Side-chain changes in a minibinder modelled against YmaF

Target, YmaF from Sporomusaceae (possibly one domain of the protein): MSEEQERKPGHEDNEGRRGVHVHGYNTLTEVADEHQHVIMGVSAPARLAEGSHIHRVRGRTSFHVDHWHWYDVLSGPAVAMPGGQHIHYFAGETSFDDNHTHDYSGVLGLSPDVMDDDCDDDKYYMMKPKYPKRD

Starting design, a 79-residue minibinder: DLEEIFEEMFKKFKKQFPGFEEIEERGLNNFTEEQYEQLNEAFFDVFEKQYKHYKDKYGMDYQTFFSKFILYFLRKLLG

Predicted complex (target, then binder):
Amino acid sequence: MSEEQERKPGHEDNEGRRGVHVHGYNTLTEVADEHQHVIMGVSAPARLAEGSHIHRVRGRTSFHVDHWHWYDVLSGPAVAMPGGQHIHYFAGETSFDDNHTHDYSGVLGLSPDVMDDDCDDDKYYMMKPKYPKRD
Amino acid sequence: DLEEIFEEMFKKFKKQFPGFEEIEERGLNNFTEEQYEQLNEAFFDVFEKQYKHYKDKYGMDYQTFFSKFILYFLRKLLG
Repeated sequence: MSEEQERKPGHEDNEGRRGVHVHGYNTLTEVADEHQHVIMGVSAPARLAEGSHIHRVRGRTSFHVDHWHWYDVLSGPAVAMPGGQHIHYFAGETSFDDNHTHDYSGVLGLSPDVMDDDCDDDKYYMMKPKYPKRD
Repeated sequence: DLEEIFEEMFKKFKKQFPGFEEIEERGLNNFTEEQYEQLNEAFFDVFEKQYKHYKDKYGMDYQTFFSKFILYFLRKLLG
């Protein structure tokens, strides 16, 4: 019998879908040095930003022409879409590797939960709970 | 079949992402920046390796493979 589940998220943490969500992304960098890389992945969880929320988009580009680059940016605010769904835009410049960088831009696509329209969309824009974790 | 491939890829992701058990118990509610970094690293590693393996067998380009897998991945990750 585990009565000491005060830190066990078990049943109460189902609220996480409302306060924490992520988006997928997939885009190509701009051409530089006569090639491109793919930028793909899953965004970081939402963070509050004045009037909305944003996501960090970071990772490694695809490996191409014997190298890759790092990317690390914050997205713009949520942009409302039909059906209570939303997207974000992001843009930046990769790390300098192999004597060049690439500019990039893309869209954080619909979340499967947002596409299902299961959640209150206002709650997706406010991800930071009163306490950021159960610690 | 493509879903079987994606299922195998997701299994490999789970083995490489040390925070997966926490996601199963709590969802992404308290997902930290460190856990995000680890998730992204595991995702990339699995995807890149499996794309190279399967592209030769099925002739699928990178973007098509990614677009299909990311939808599968998000559904599996978010439950």

The site lies mainly on target strands, where Tyr25, Met40, Gly41 and Val42 form a largely nonpolar surface bordered by Arg56, Arg58 and Arg60. Target loops contribute Val20, Val22 and Pro45. The binder approaches with helices 3 and 4 and a loop preceding helix 3. All structures and outcomes described here are predictions from a structural model, and none has been verified by measurement.

Each variant is made from, and compared with, the running best, initially the starting design. Changed residues always belong to the binder, and the residues they contact belong to the target.

Variant 1. Phe31 to Asn and Phe66 to Met. Phe31, in the loop, rests on target Pro45, while Phe66, in helix 4, covers Tyr25, Asn26, Met40 and Gly41. Predicted affinity is reduced, and both changes are dropped. No reliable pose emerges; losing two aromatic rings plausibly weakens the nonpolar packing.

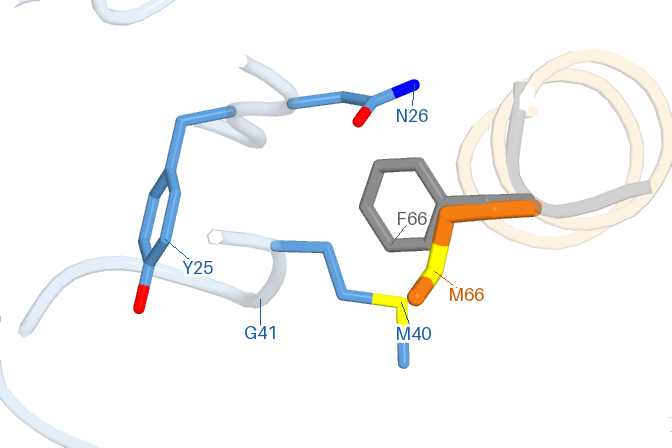
Phe66 to Met beside Tyr25, Asn26, Met40 and Gly41, with the old side chain gray, the new one orange and target residues blue. The close-ups each come from a single predicted structure, whose polar contacts are dashed; the description keeps to bonds found in a majority of the models.

Variant 2. Asn40 to Asp and Leu78 to Ile. Asn40, in helix 3, hydrogen-bonds to the backbone of target Arg58; Leu78, in helix 4, grazes Arg17. The pair is expected to impair binding and is discarded. The binder cannot be placed confidently. Asp lacks the amide hydrogen-bond donor of Asn, which may matter against a target backbone.

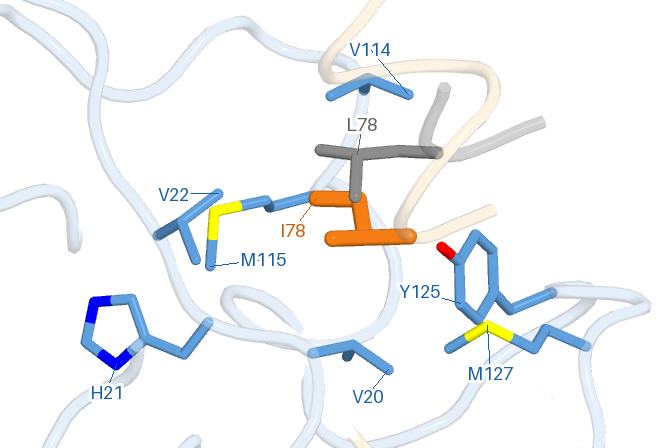
Leu78 to Ile, with target residues including Val20, Val22 and Met115.

Variant 3. Glu3 to Lys and Glu37 to Asp. Glu3, in helix 1, has no lasting target contact; Glu37, in helix 3, forms a salt bridge with Arg58. The predicted outcome is a gain in binding, making this the running best. Lys3 stays uninvolved and Asp37 keeps the bridge. In a shifted pose, binder Asn40 gains a hydrogen bond to target Tyr25 and binder Phe44 reaches Ser62, while contacts from binder Tyr62 to Met40 and Phe66 to Gly41 lapse. The shorter acid may seat the helix better, although its effect is not isolated.

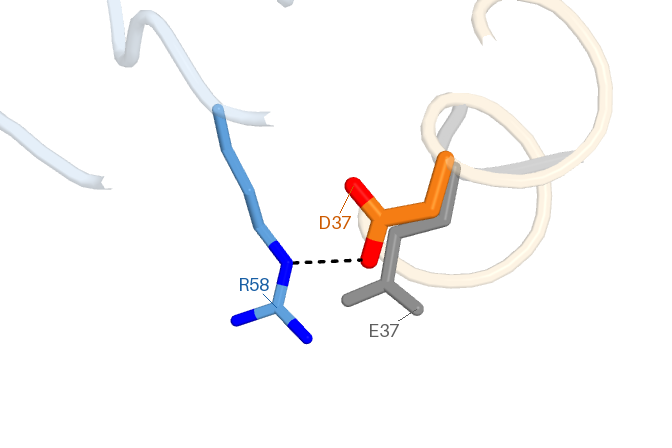
Glu37 to Asp beside target Arg58.

Variant 4. Leu28 to His and Phe47 to Leu. Leu28, in the loop, lies against target Val20, and Phe47, in helix 3, against Met40. The changes are predicted to destabilize the complex severely and are dropped. No pose is dependable. A more polar residue at one hydrophobic contact and a smaller one at the other could each contribute.

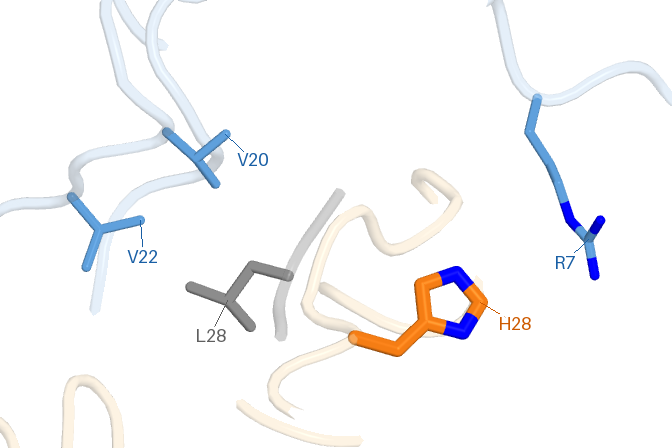
Leu28 to His near target Arg7, Val20 and Val22.

Variant 5. Asp1 to Ser. This N-terminal residue makes no steady contact with the target. Predicted affinity is improved, and Ser1 joins the running best. It has no steady partner either, so the contacts do not explain the gain.

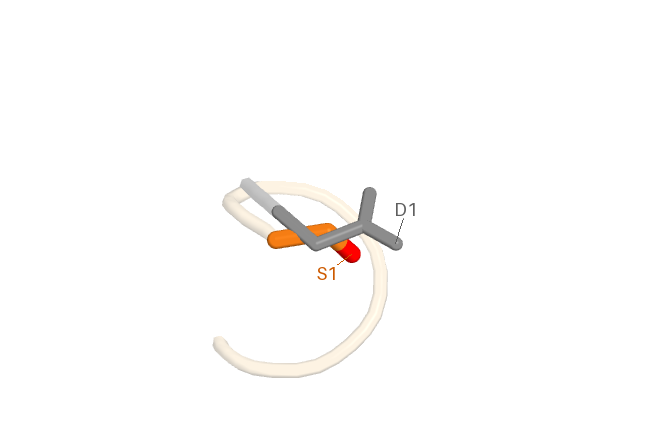
Asp1 to Ser, with no target residue close enough to draw.

Variant 6. Asp37 to Gln and Leu71 to Pro. Asp37 lies against target Arg58 and pairs with its charge; Leu71, in helix 4, contacts Pro112. The combination is predicted to impair binding greatly and is rejected. The pose moves, Gln37 offers Arg58 only a hydrogen bond, and Pro71 just brushes Met115. Both the lost charge and proline's tendency to disrupt helices are plausible causes.

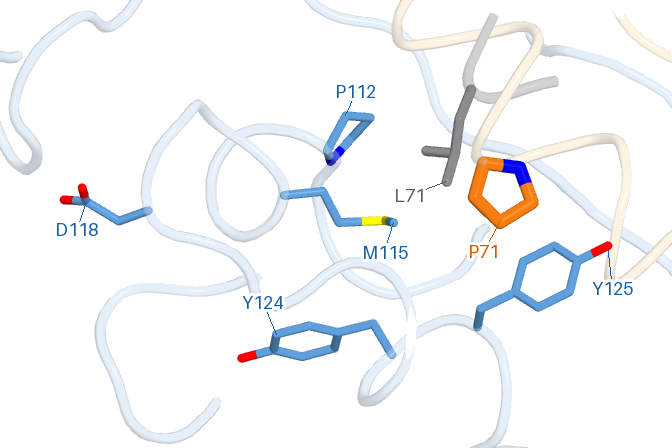
Leu71 to Pro, with target residues including Pro112 and Met115.

Variant 7. Phe31 to Tyr and Asp37 to Tyr. Phe31 now only skims target Pro45, and Asp37 bridges to Arg58. The computed outcome is a loss of binding, so neither is kept. In an altered pose, Tyr31 rests on Pro45 and Tyr37 on Arg58 and Trp70. The added packing apparently fails to replace the salt bridge.

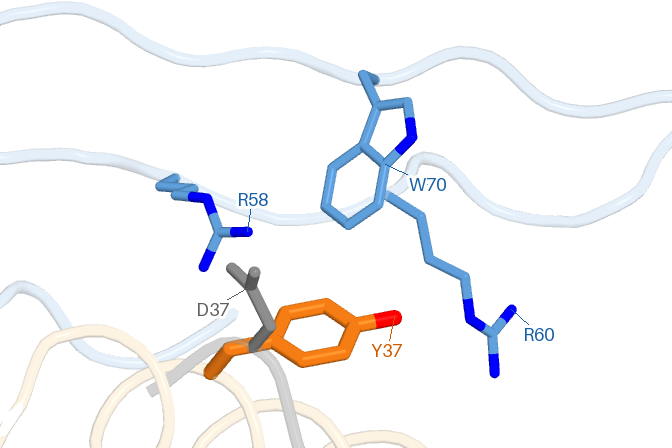
Asp37 to Tyr near target Arg58, Arg60 and Trp70.

Variant 8. Asn29 to Tyr and Leu71 to Glu. Asn29, in the loop, grazes target Val20, and Leu71 sits against Pro112. The modelled complex is destabilized, and the running best stands. The binder shifts, leaving Tyr29 without a steady partner and Glu71 scarcely reaching Met115. A carboxylate probably suits this nonpolar patch poorly.

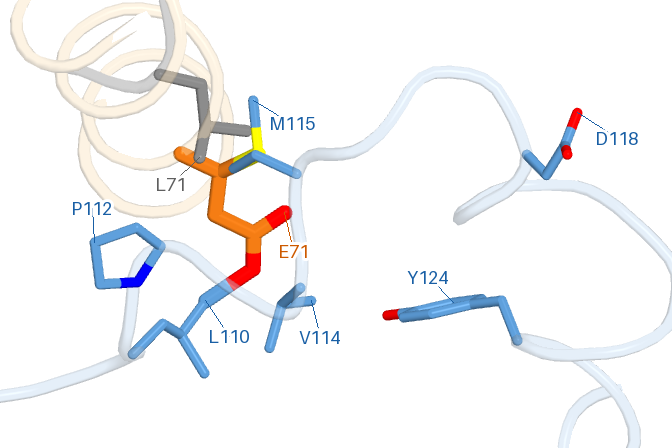
Leu71 to Glu, with target residues including Leu110, Pro112 and Met115.

Variant 9. Phe47 to Arg and Phe66 to Tyr. Both rings contact target Met40, and Phe66 also spans Gly24, Tyr25 and Asn26. Predicted affinity is sharply reduced, and the pair is discarded. Arg47 hydrogen-bonds to the backbone of Met40, Arg60 and Thr61, while Tyr66 retains only Met40. With the pose displaced, binder Asn40 loses its bonds to Tyr25 and Val42, and Phe44 leaves Met40. The new polar contacts seem a poor exchange for hydrophobic cover.

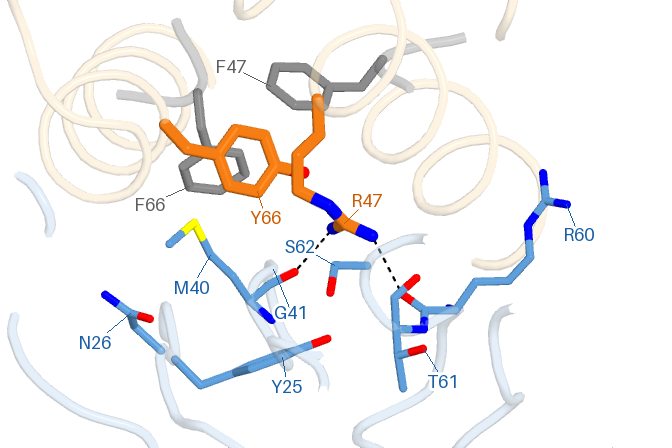
Phe47 to Arg and Phe66 to Tyr, with target residues including Tyr25, Met40 and Arg60.

Variant 10. Asn40 to Gln and Gln63 to Phe. Asn40 hydrogen-bonds to target Tyr25 and the backbone of Val42 and Arg58; Gln63, in helix 4, brushes Asn26. The changes are expected to impair binding severely and are dropped. No trustworthy pose results. An extra methylene may crowd the amide's position, though Phe63 could also be responsible.

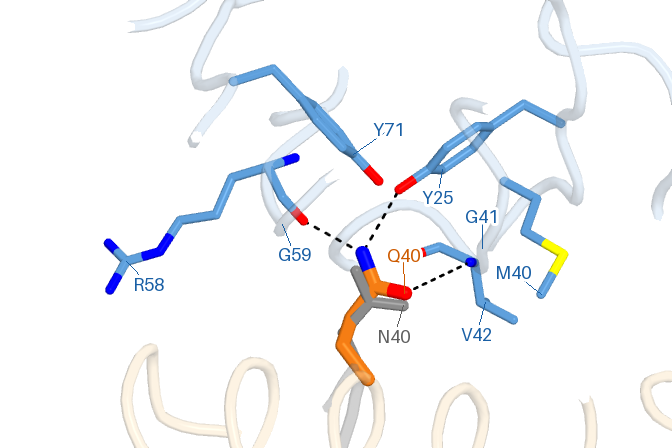
Asn40 to Gln, with target residues including Tyr25, Val42 and Arg58.

Variant 11. Tyr36 to Phe and Phe66 to Tyr. Tyr36, in helix 3, rests on target Ser43 and Ala44 and hydrogen-bonds to the backbone of Val42, Arg56 and Arg58. Phe66 covers Gly24 to Asn26 and Met40. The predicted outcome is a large loss of binding, and neither is retained. Phe36 contacts Val22 and Val42 to Pro45 but has no hydroxyl for those bonds. Tyr66 keeps Met40 and bonds to the Gly41 backbone, again abandoning Gly24 to Asn26. As the pose shifts, binder Leu74 and Leu78 gain packing, while Phe43 and Ile70 lose some and Asn40 releases Tyr25. Either change in hydroxyl placement could be costly.

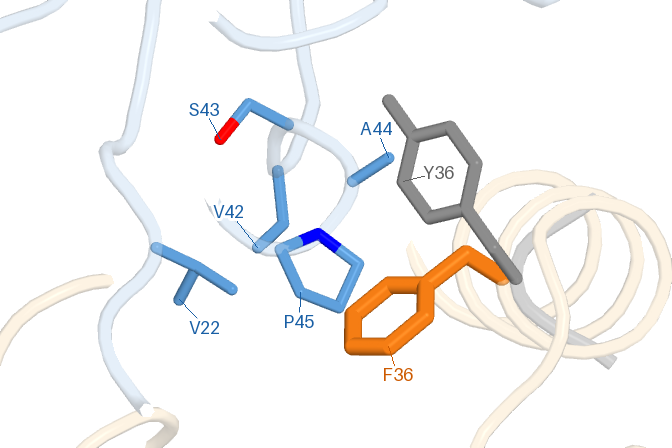
Tyr36 to Phe beside target Val22 and Val42 to Pro45.

Variant 12. Asn29 to Asp and Tyr62 to Leu. Asn29 skims target Val20; Tyr62, in helix 4, lies on Asn26 and Val38. The pair is predicted to destabilize the complex and is set aside. Asp29 still skims Val20, but Leu62 hardly reaches Asn26. In the altered pose, binder Tyr36 gains packing on Val42 and Phe43 leaves Met40. Leucine may be too short to replace the ring.

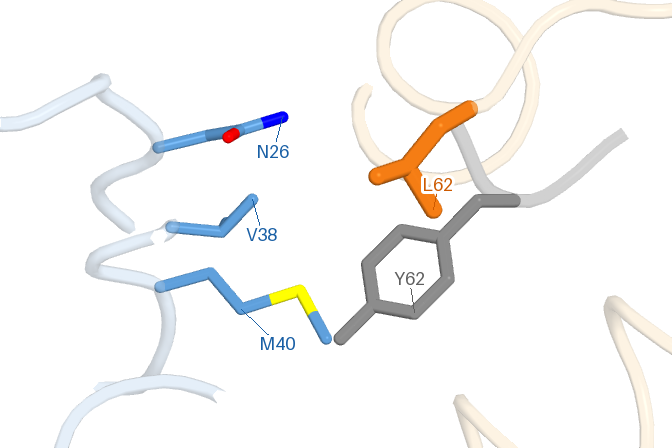
Tyr62 to Leu near target Asn26, Val38 and Met40.

Variant 13. Leu28 to Ile and Phe43 to Leu. Leu28 contacts target Val20, Val22 and Pro45; Phe43, in helix 3, covers Met40, Gly41 and Val42. Predicted affinity is greatly reduced, and both are dropped. Ile28 keeps only Val22, and Leu43 merely grazes Gly41 and Val42. The binder moves, breaking the bonds from its Asn40 to Tyr25 and Arg58 and the contact from Phe66 to Gly24. Shape appears to matter here as well as hydrophobicity.

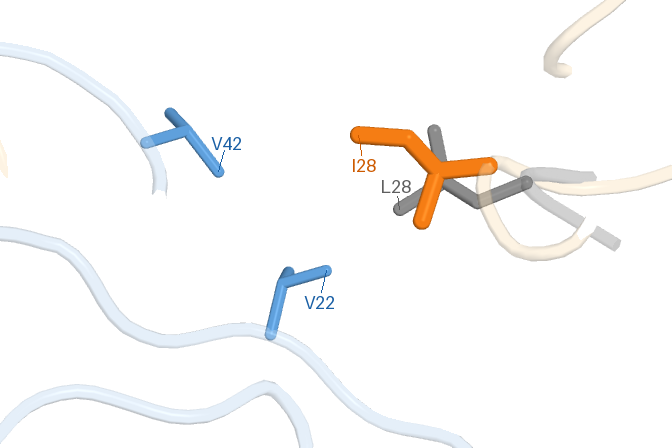
Leu28 to Ile beside target Val22 and Val42.

Variant 14. Asn29 to Gly and Phe44 to Val. Asn29 brushes target Val20, and Phe44, in helix 3, touches Met40, Thr61 and Ser62. The pair is predicted to improve binding and enters the running best. The pose adjusts, with Gly29 still grazing Val20 and Val44 contacting only Met40. Less bulk may let the helix settle, or glycine may relax the loop; the two effects are not separated.

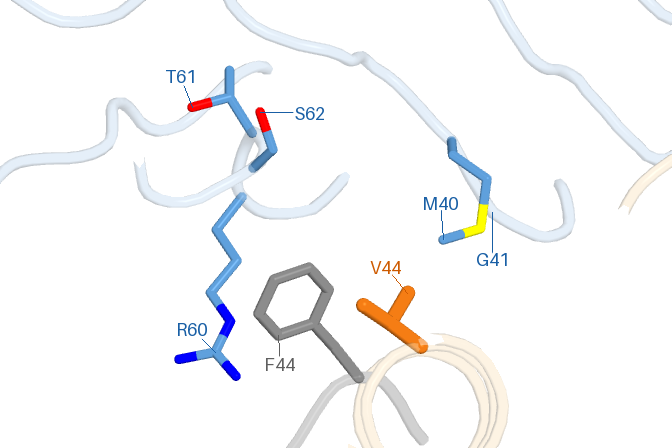
Phe44 to Val, with target residues including Met40, Thr61 and Ser62.

Variant 15. Asn40 to Gln and Ile70 to Ala. Asn40 bonds to the backbone of target Val42 and Arg58; Ile70, in helix 4, rests on Gly24. The computed outcome is a large loss of binding, so the running best stands. In a shifted pose, Gln40 keeps both bonds, adds one to Tyr25 and touches Gly41, whereas Ala70 loses steady contact. The cost may lie in uncovering Gly24 or in accommodating the longer amide.

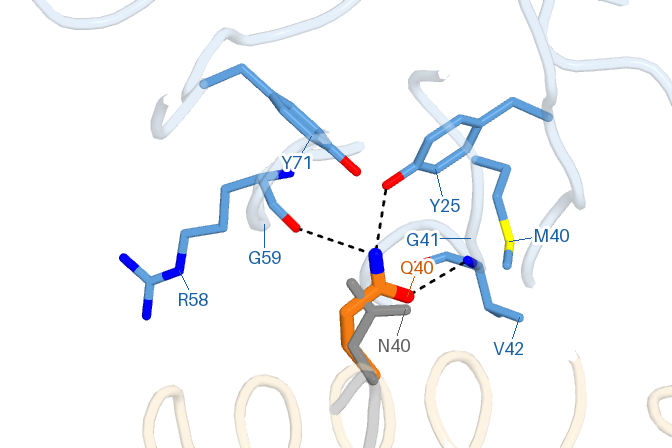
Asn40 to Gln, with target residues including Tyr25, Gly41, Val42 and Arg58.

Variant 16. Phe6 to Leu and Glu33 to Thr. Phe6, in helix 1, contacts target Tyr124; Glu33, in helix 3, forms salt bridges with Arg56 and Arg58. The predicted stability of the complex is essentially unchanged, and the pair is not adopted. Leu6 has no steady partner. The pose shifts, and Thr33, Tyr36 and Asp37 of the binder all settle against Arg58, perhaps offsetting the lost bridges.

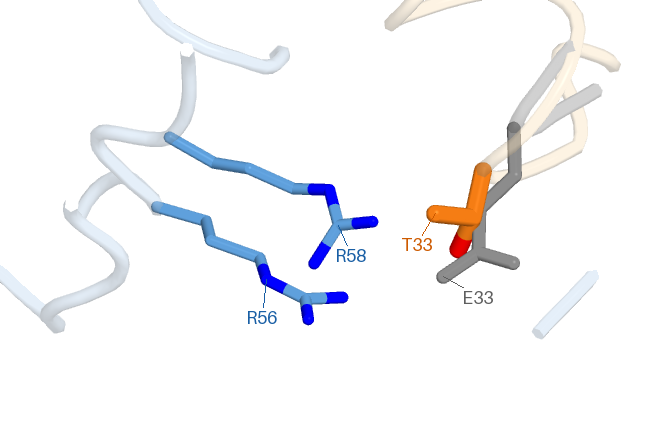
Glu33 to Thr beside target Arg56 and Arg58.

Variant 17. Asn40 to Trp. Asn40 hydrogen-bonds to the backbone of target Val42 and Arg58. Predicted affinity is sharply reduced, and the change is rejected. The model finds no convincing pose. The indole is probably too bulky for this position and cannot reproduce the amide's bonds.

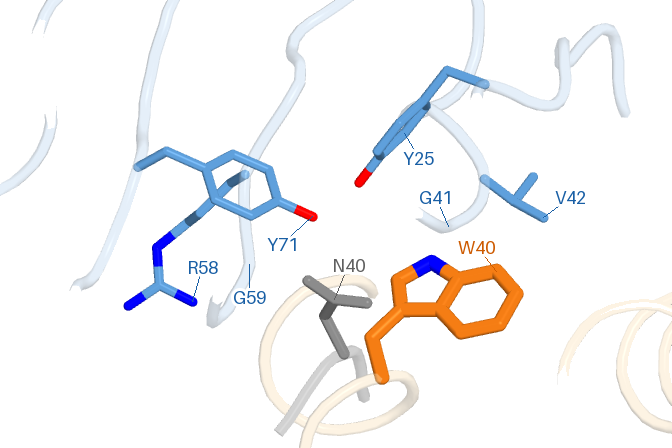
Asn40 to Trp, with target residues including Tyr25, Val42 and Arg58.

Variant 18. Glu48 to Asp and Ser67 to Asp. Glu48, in helix 3, lies against target Met40; Ser67, in helix 4, has no steady contact. The changes are expected to improve binding and pass into the running best. Asp48 only brushes Met40, Asp67 has no steady partner, and binder Tyr62 regains Met40. Withdrawing an acid from this nonpolar side chain may help, though neither change is tested alone.

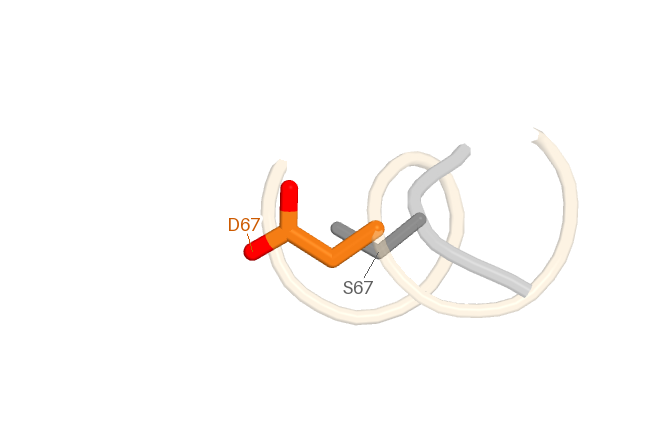
Ser67 to Asp, with no target residue close enough to draw.

Variant 18 is the best design overall. It carries Asp1 to Ser, Glu3 to Lys, Asn29 to Gly, Glu37 to Asp, Phe44 to Val, Glu48 to Asp and Ser67 to Asp. Its interface is modelled with confidence, and it is predicted to bind far better than the starting design.

Final design: SLKEIFEEMFKKFKKQFPGFEEIEERGLGNFTEEQYDQLNEAFVDVFDKQYKHYKDKYGMDYQTFFDKFILYFLRKLLG

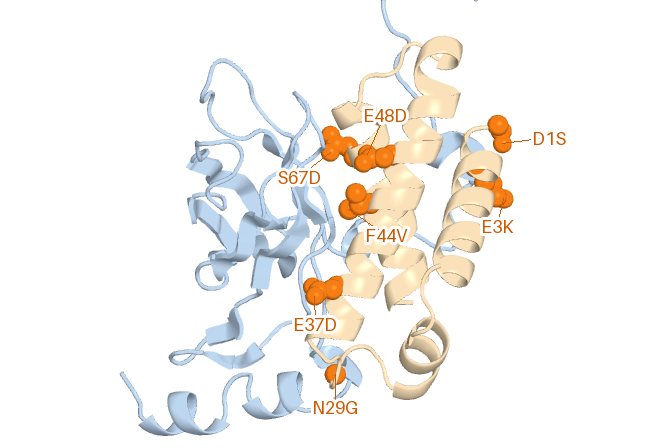
The final complex, with the target pale blue, the binder pale orange and side chains that differ from the start as orange spheres.

The predictions favor a binder that covers the target strands with nonpolar side chains. Binder Phe43, Phe47, Tyr62 and Phe66 surround target Met40, with the smaller Val44 sufficient alongside them. Binder Leu39 and Phe73 meet target Val42, Ile70 covers Gly24, Leu28 meets Val22, and Leu71 meets Met115.

Among polar contacts, the predictions favor the compact amide of binder Asn40 against the backbone of target Val42 and Arg58; every variant replacing it fares worse. They also favor Tyr36, which finishes against target Ser43 and Ala44, and a short acid at binder position 37 facing Arg58. Binder Glu33 and Glu41 pair with target Arg56 and Arg60, although Glu33 appears replaceable.

The predictions disfavor bulk at binder position 40, proline or an acid at 71, a hydroxyl on Phe66, and smaller or charged replacements for the rings around target Met40, position 44 excepted. Most of these inferences rest on paired changes, so the contribution of each position remains uncertain.